# Tuning a nanobody against an Ivy family lysozyme inhibitor

The target, an Ivy family c-type lysozyme inhibitor from Methylobacterium: MRTLLAALFLAATAGEAVAADVYLFDLLHRPDYKRAYSAMLKSNPALPKWVAAYSRTLNGPSQAAKDISADGETYLLADVCKVHDCMDHKLQVIFSPDGRQAWGRLYENGNISWIGRPSPGLRKAAEQIEF

The starting nanobody: EVQLVESGGGLVQPGGSLRLSCVGSGRTFSTNIMGWYRQAPGQEPEFLARIHTSGKIYYADSVKGRFTISRDLAKSTVYLQMDYLKPEDTAVYYCNAMFPGGFTSAWGQGTQVTVSS

A model of the two together, with the target as the first chain:
């Protein structure tokens, strides 16, 4: 009888530590995510300087990353805004489940544009997320 | 509203050490993500170190092994211990608080660090 309670207790503790909040600046310390972000930037040569510099500066307000579901897969959405100009300058970055691909959704002075070409399902799911 | 006040900057010789402090008012540091940045004249701000609400710590590669971030939650204070200082470390040093649940952050006024013989 004692062994069942101990086994259940040990099994439950491992999963709770994974719930800690993760931010875009944290993800970019991981090599696969940093490479995916960099590749995303290269797909659009006309990006704003604050977006292009972010992987080096890690400077900007961010919200905790969250899951989004599309096409039976779970993607990770993280975001950042421009220091001192957050209202009009926001970036959402979506990472593939393995962290090896990234797409961006950029808000600049009322204009929304994509960085990269996500699948139609991912695009539809992401476009329901407010900036 | 949270206010952050940095202190501990000054003039130090190469190879020396400084300890910066950042005291916050308002919300507890256990609910904030605290970080240190620096900016030299004519350059972009540079991330140095961050401590999450969980206690997890990240460093920029440029300072790893020389700089140490820590916090004292009871005093609402975050520290940056800087060892083996080089002239290239000369900058204004800022602490930053980031609040979960929005694009809300606070910056201190900065403290000058000058490394020169």
């Amino acid at each position: 009888m004692r062994t069942l309670l101990a086994a259940l207790f040990l099994a439950a503790t491992a999963g709770e530590a994974v719930a800690a909040d993760v931010y875009l600046f944290d993800l970019l310390h991981r090599p696969d995510y940093k490479r995916a972000y960099s590749a995303m930037l290269k797909s659009n040569p006309a990006l704003p300087k604050w977006v292009a510099a972010y992987s080096r500066t890690l400077n900007g307000p961010s919200q905790a990353a969250k899951d989004i579901s599309a096409d039976g897969e779970t993607y990770l959405l993280a975001d950042v805004c421009k220091v001192h100009d957050c209202m009009d300058h926001k970036l959402q970055v979506i990472f593939s489940p393995d962290g090896r691909q990234a797409w961006g959704r950029l808000y600049e002075n009322g204009n929304i544009s994509w960085i990269g070409r996500p699948s139609p399902g991912l695009r539809k799911a992401a476009e329901q997320i407010e900036f | 509203e949270v206010q952050l006040v940095e202190s501990g900057g000054g003039l130090v010789q190469p190879g020396g050490s400084l300890r910066l402090s950042c005291v916050g008012s308002g919300r507890t540091f256990s609910t904030n993500i605290m970080g240190w940045y620096r900016q030299a004249p004519g350059q972009e701000p540079e991330f140095l170190a961050r401590i999450h609400t969980s206690g997890k710590i990240y460093y920029a590669d440029s300072v790893k092994g020389r700089f140490t971030i820590s916090r004292d939650l009871a005093k609402s204070t975050v520290y940056l211990q800087m060892d083996y200082l080089k002239p290239e470390d000369t900058a204004v040093y800022y602490c930053n608080a980031m609040f979960p649940g929005g694009f809300t952050s606070a910056w201190g006024q900065g403290t000058q660090v000058t490394v020169s013989s």

Residues are numbered sequentially along each chain, without an antibody scheme. Nothing here is measured experimentally; structures and binding effects alike are computed predictions.

The target site spans a loop and helix from Asp21 to His29, a mostly loop stretch from Thr57 to Gln63, and a patch around the strand residues Asp79, Val80 and Cys81. The binder meets it with all three CDR loops and part of its framework. Each design is compared with the parent, the best binder so far.

## CDR2 and the target's Asp21 to His29 stretch

Y58K replaces a CDR2 tyrosine that rests against target Asp26 and His29. Once it is made, the binder is predicted to grip far more loosely than the parent, which is kept. No reliable pose emerges, so contacts cannot explain the loss, though a positive charge may be unwelcome beside His29.

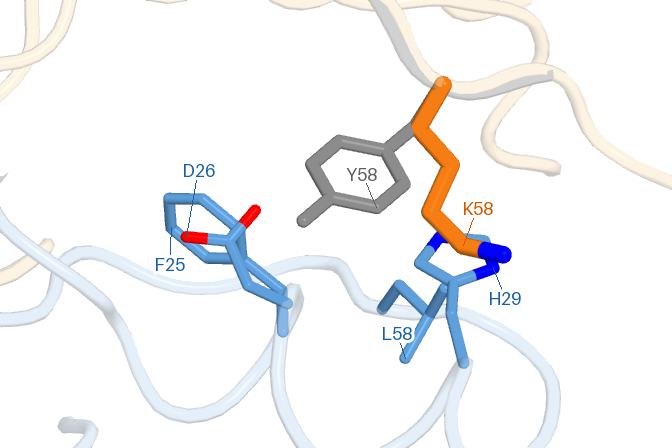
Y58K is overlaid on the parent's pose, with the old side chain gray, the new one orange, and target Phe25, Asp26, His29 and Leu58 blue. In every panel, a dashed line is a polar contact in that particular model; only those that persist from model to model count as bonds in the text.

H52T changes a CDR2 histidine that touches target Tyr23 and hydrogen-bonds to Asp26. With it, the predicted hold tightens, and this design becomes the parent. The pose shifts: Thr52 bonds to target Asp21 and meets Tyr23 and Phe25, while the framework trades backbone bonds to target Thr57 and Leu58 for contacts with Asn59 and Val83. The compact side chain probably lets the binder settle differently.

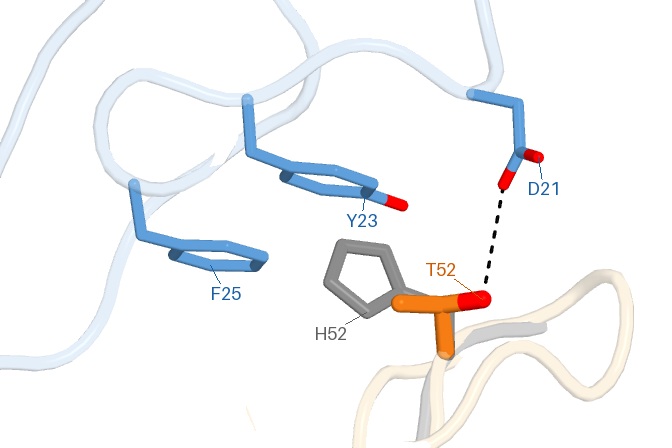
H52T is shown by target Asp21, Tyr23 and Phe25, with the old binder overlaid on the new pose.

R50H alters a CDR2 arginine that lies against target Phe25 and bonds to the backbone of Leu58 and Gly60. The prediction flags little change in affinity, so Arg50 stays. His50 keeps only the Phe25 contact, but binder Tyr37 reaches target Pro61 and binder Tyr58 regains target His29, perhaps offsetting the lost bonds.

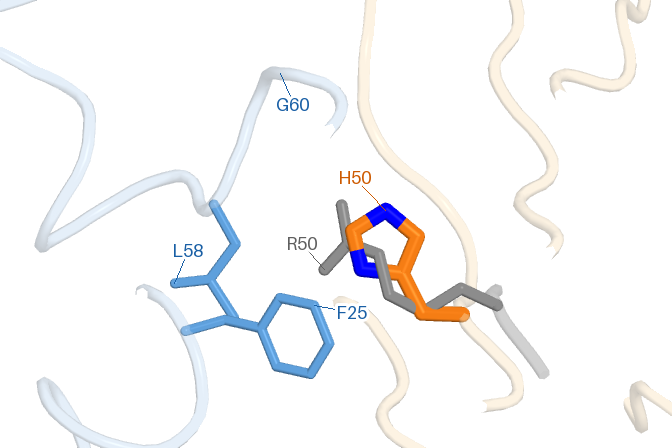
R50H appears with target Phe25, Leu58 and Gly60.

T52K replaces the threonine contacting target Asp21, Tyr23 and Phe25. Once it is made, the expected grip is far looser, and Thr52 stays. Lys52 forms a salt bridge with target Asp26, but the pose shifts and the framework loses target Val83. Accommodating the long side chain seems to cost more than the charge pair returns.

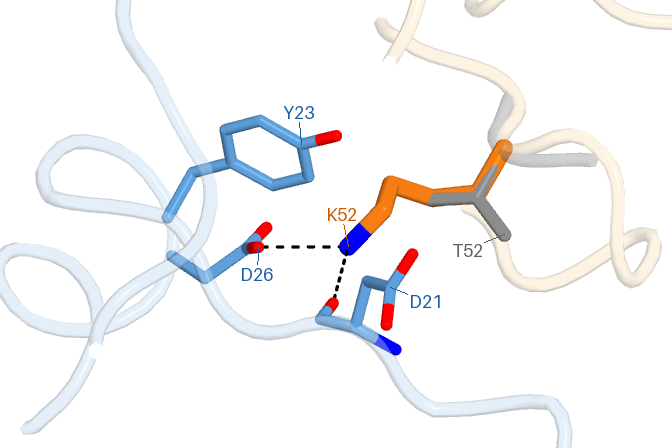
T52K is shown by target Asp21, Tyr23 and Asp26, with the old binder overlaid on the new pose.

## CDR3 and the strand patch

F103W enlarges a CDR3 ring that covers target Asp79, Val80, Cys81, Lys90 and Phe131. With it, the modelled hold is essentially unchanged, and the parent stands. Trp103 touches the same residues, suggesting that either ring fits.

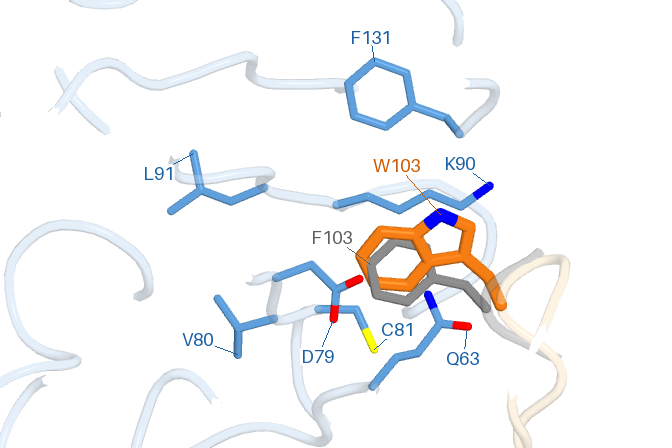
F103W appears with target Asp79, Val80, Cys81, Lys90 and Phe131.

F103R puts a flexible, charged side chain in place of that same ring. The prediction flags an affinity loss, and the mutation is dropped. Arg103 only grazes target Glu130 and Phe131. Despite its acidic Asp79, the target patch apparently prefers a broad ring to a positive charge.

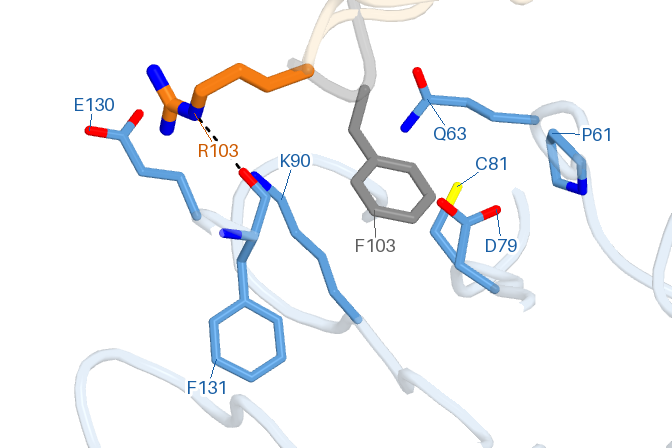
F103R is drawn with target Asp79, Lys90, Glu130 and Phe131.

T53S+F103W trims a CDR2 threonine that brushes target Asp21 and Tyr23, and again enlarges the ring on the strand patch. Once both are made, the binder is predicted to grip more tightly, and both carry forward. Ser53 remains peripheral, while Trp103 adds contact with target Gln63, including a hydrogen bond from its own backbone. F103W alone changes little and T53S is untested alone, so neither can take the credit.

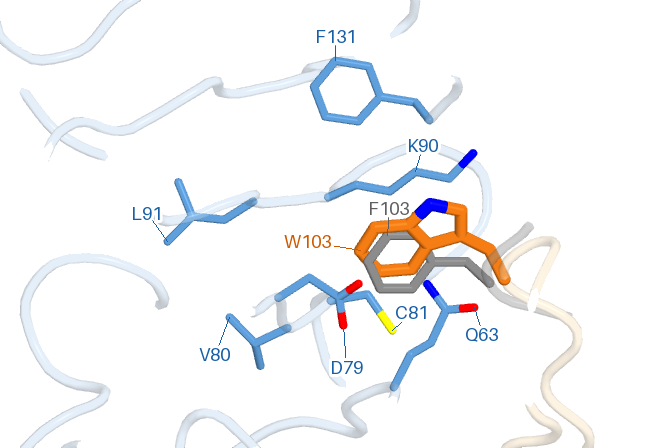
The F103W mutation of this pair appears with target Gln63, Asp79, Cys81 and Phe131.

## CDR1 and CDR2 around target Tyr23 and Phe25

Y58D replaces a tyrosine that now touches target Phe25 and bonds to Asp26. With it, the computed hold tightens, giving a new parent. Asp58 keeps the Phe25 contact and hydrogen-bonds to target His29, while binder Trp103 gains target Cys86. A carboxylate is a good acceptor for histidine, which may explain why it fares better here than lysine.

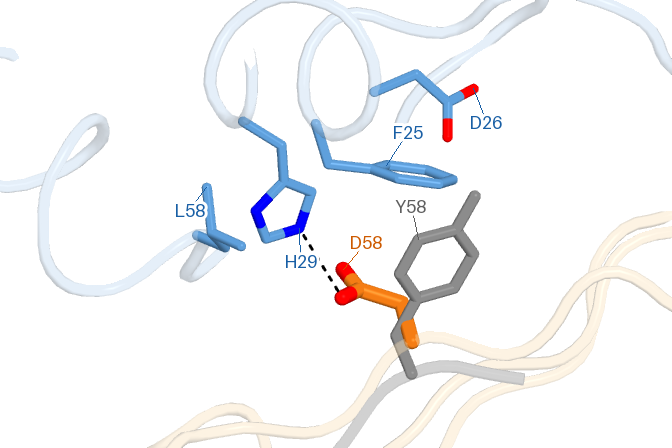
Y58D is shown with target Phe25, Asp26, His29 and Leu58.

I33V shortens a CDR1 isoleucine that leans on target Phe25. The prediction flags an affinity gain, and Val33 joins the parent. It touches target Tyr23, while binder Thr52 picks up target Asp21 and Phe25, and binder Ser54 also meets Asp21. Losing one carbon plausibly lets CDR2 sit closer.

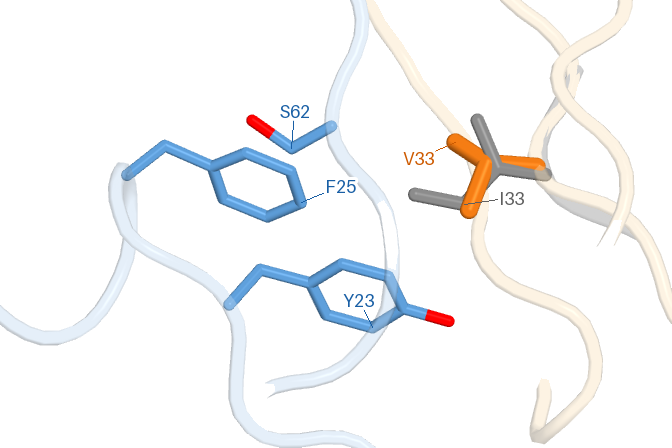
I33V appears with target Tyr23, Phe25 and Ser62.

D58E lengthens the acidic side chain bonded to target His29. Once it is made, the binder is expected to grip about as tightly as the parent, so Asp58 stays. Glu58 keeps the bond and adds contact with target Phe25 and Leu58. The carboxylate seems to matter more than its reach.

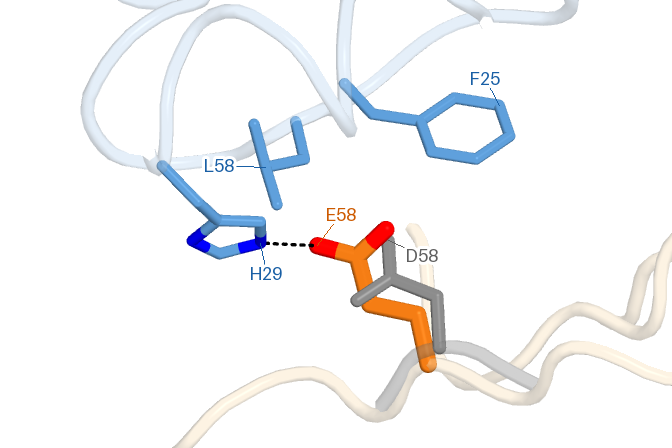
D58E is drawn with target Phe25, His29 and Leu58.

T52F puts a ring where threonine bonds to target Asp21 and nestles against Tyr23 and Phe25. With it, the predicted hold loosens sharply, and the parent stands. There is no dependable pose to inspect, but crowding would fit the results for histidine and lysine.

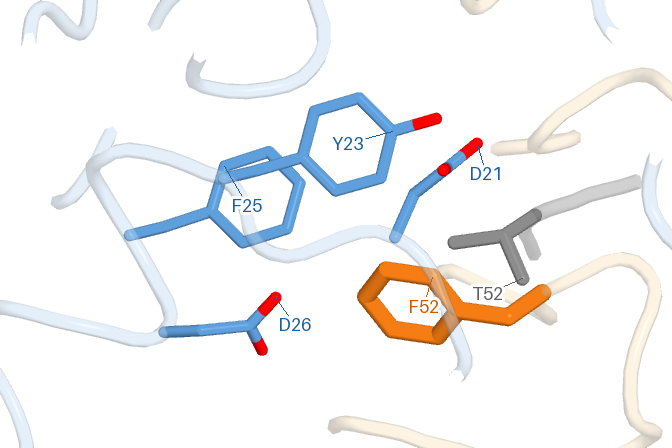
T52F appears with target Asp21, Tyr23, Phe25 and Asp26.

T52N exchanges that same threonine for a small amide. The prediction flags an affinity loss, so Thr52 stays. Asn52 touches only target Tyr23, binder Ser54 loses target Asp21, and binder Tyr37 loses its bond to target Gly60. Polarity alone appears insufficient; threonine's branched shape and hydroxyl probably both help.

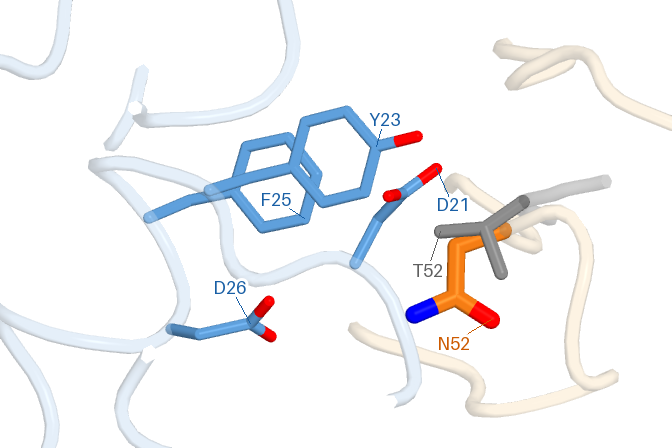
T52N is shown with target Asp21, Tyr23, Phe25 and Asp26.

## The CDRs along the central loop and its flanks

R50I+S105F changes the arginine that contacts target Phe25 and the backbone of Leu58 and Gly60, plus a CDR3 serine touching target Cys86. Once both are made, the predicted grip is far looser, and neither is kept. No trustworthy pose results. Lost polarity at position 50 or added bulk at 105 could be responsible, but this design cannot separate them.

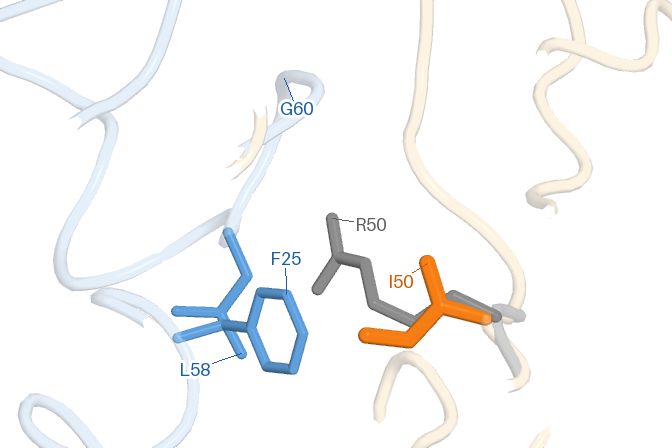
R50I is overlaid on the parent's pose beside target Phe25, Leu58 and Gly60.

W103H shrinks the ring that spans the strand patch and reaches target Gln63 and Cys86. With it, the modelled hold loosens, and Trp103 stays. His103 retains only target Asp79, Lys90 and Phe131, and binder Thr52 and Asp58 lose their hydrogen bonds. The smaller, more polar ring probably covers too little surface.

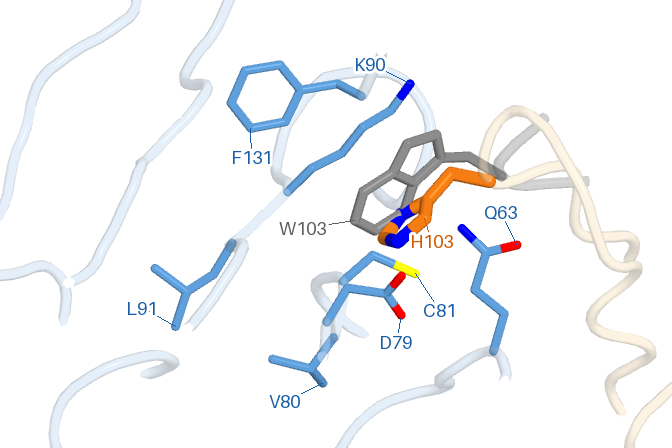
W103H appears with target Gln63, Asp79, Cys81, Lys90 and Phe131.

G101S+W103R alters that tryptophan and a CDR3 glycine, both of which bond through their backbones to target Gln63. The prediction flags a large affinity loss, and the pair is dropped. Ser101 keeps its bond, whereas Arg103 merely skims target Cys86, Lys90, Glu130 and Phe131. This echoes F103R, although a cost from G101S cannot be excluded.

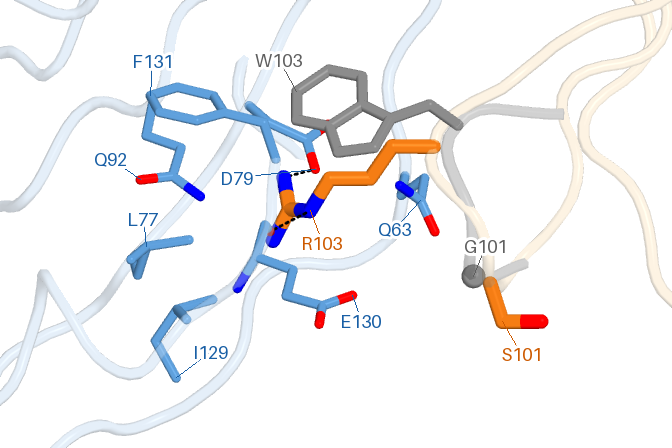
G101S+W103R is drawn with target Gln63, Asp79, Glu130 and Phe131.

W103Q swaps the tryptophan on the strand patch for a neutral amide. Once it is made, the binder is expected to grip more loosely, so the parent stands. Gln103 touches target Asp79, Lys90 and Phe131 but gives up Gln63, Val80, Cys81 and Cys86, again suggesting a need for broad, nonpolar coverage.

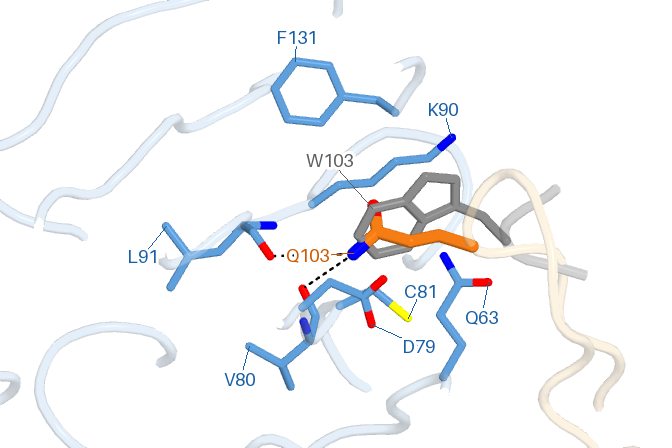
W103Q is shown with target Gln63, Asp79, Val80, Cys81, Lys90 and Phe131.

V33G removes the CDR1 side chain that touches target Tyr23. With it, the computed hold loosens greatly, and Val33 stays. Gly33 makes no lasting contact, and binder Thr52, Ser54 and Gly101 lose their links to target Phe25, Asp21 and Gln63, respectively. Valine may brace the neighbouring loops in a way flexible glycine cannot.

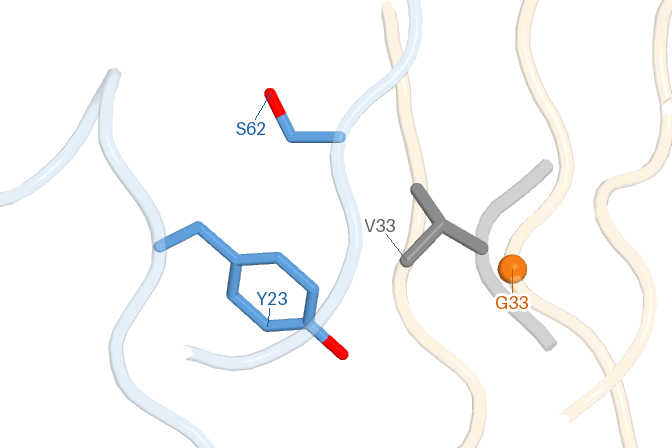
V33G appears with target Tyr23 and Ser62.

## The whole interface

The best design carries I33V+H52T+T53S+Y58D+F103W. It is predicted to bind far better than the start, with a confidently modelled interface.

Its sequence: EVQLVESGGGLVQPGGSLRLSCVGSGRTFSTNVMGWYRQAPGQEPEFLARITSSGKIDYADSVKGRFTISRDLAKSTVYLQMDYLKPEDTAVYYCNAMFPGGWTSAWGQGTQVTVSS

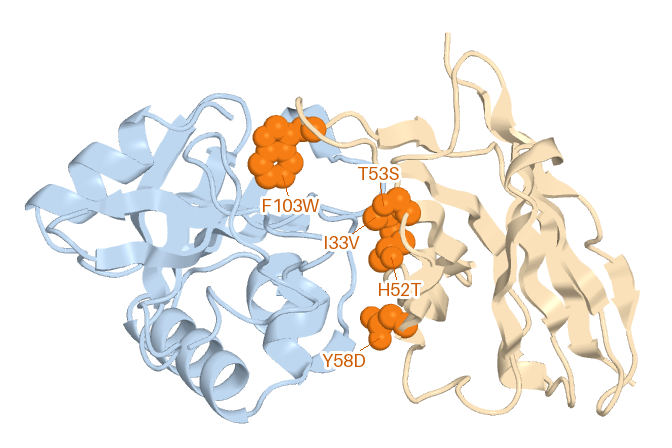
The final complex shows the target in pale blue, the binder in pale orange, and side chains that differ from the start as orange spheres.

Near target Tyr23 and Phe25, the predictions favor compact, branched binder residues: valine at 33 and threonine at 52. At binder position 58 they favor an acid, aspartate or glutamate, facing target His29. At 103 they favor a large hydrophobic ring over the strand patch, either phenylalanine or tryptophan, the latter paired with Ser53 in the best design. Between these regions, binder Tyr37, Pro45, Phe47 and Arg50 hold the target's Leu58 to Gly60 segment, with histidine tolerated at 50, while the CDR3 backbone bonds to target Gln63.

The predictions disfavor glycine at 33, bulky residues or asparagine at 52, lysine at 58, polar or charged replacements at 103, and the R50I+S105F pair. Fit appears to count for more than a nearby opposite charge, since none of the lysines or arginines introduced near the target's aspartates improves predicted binding.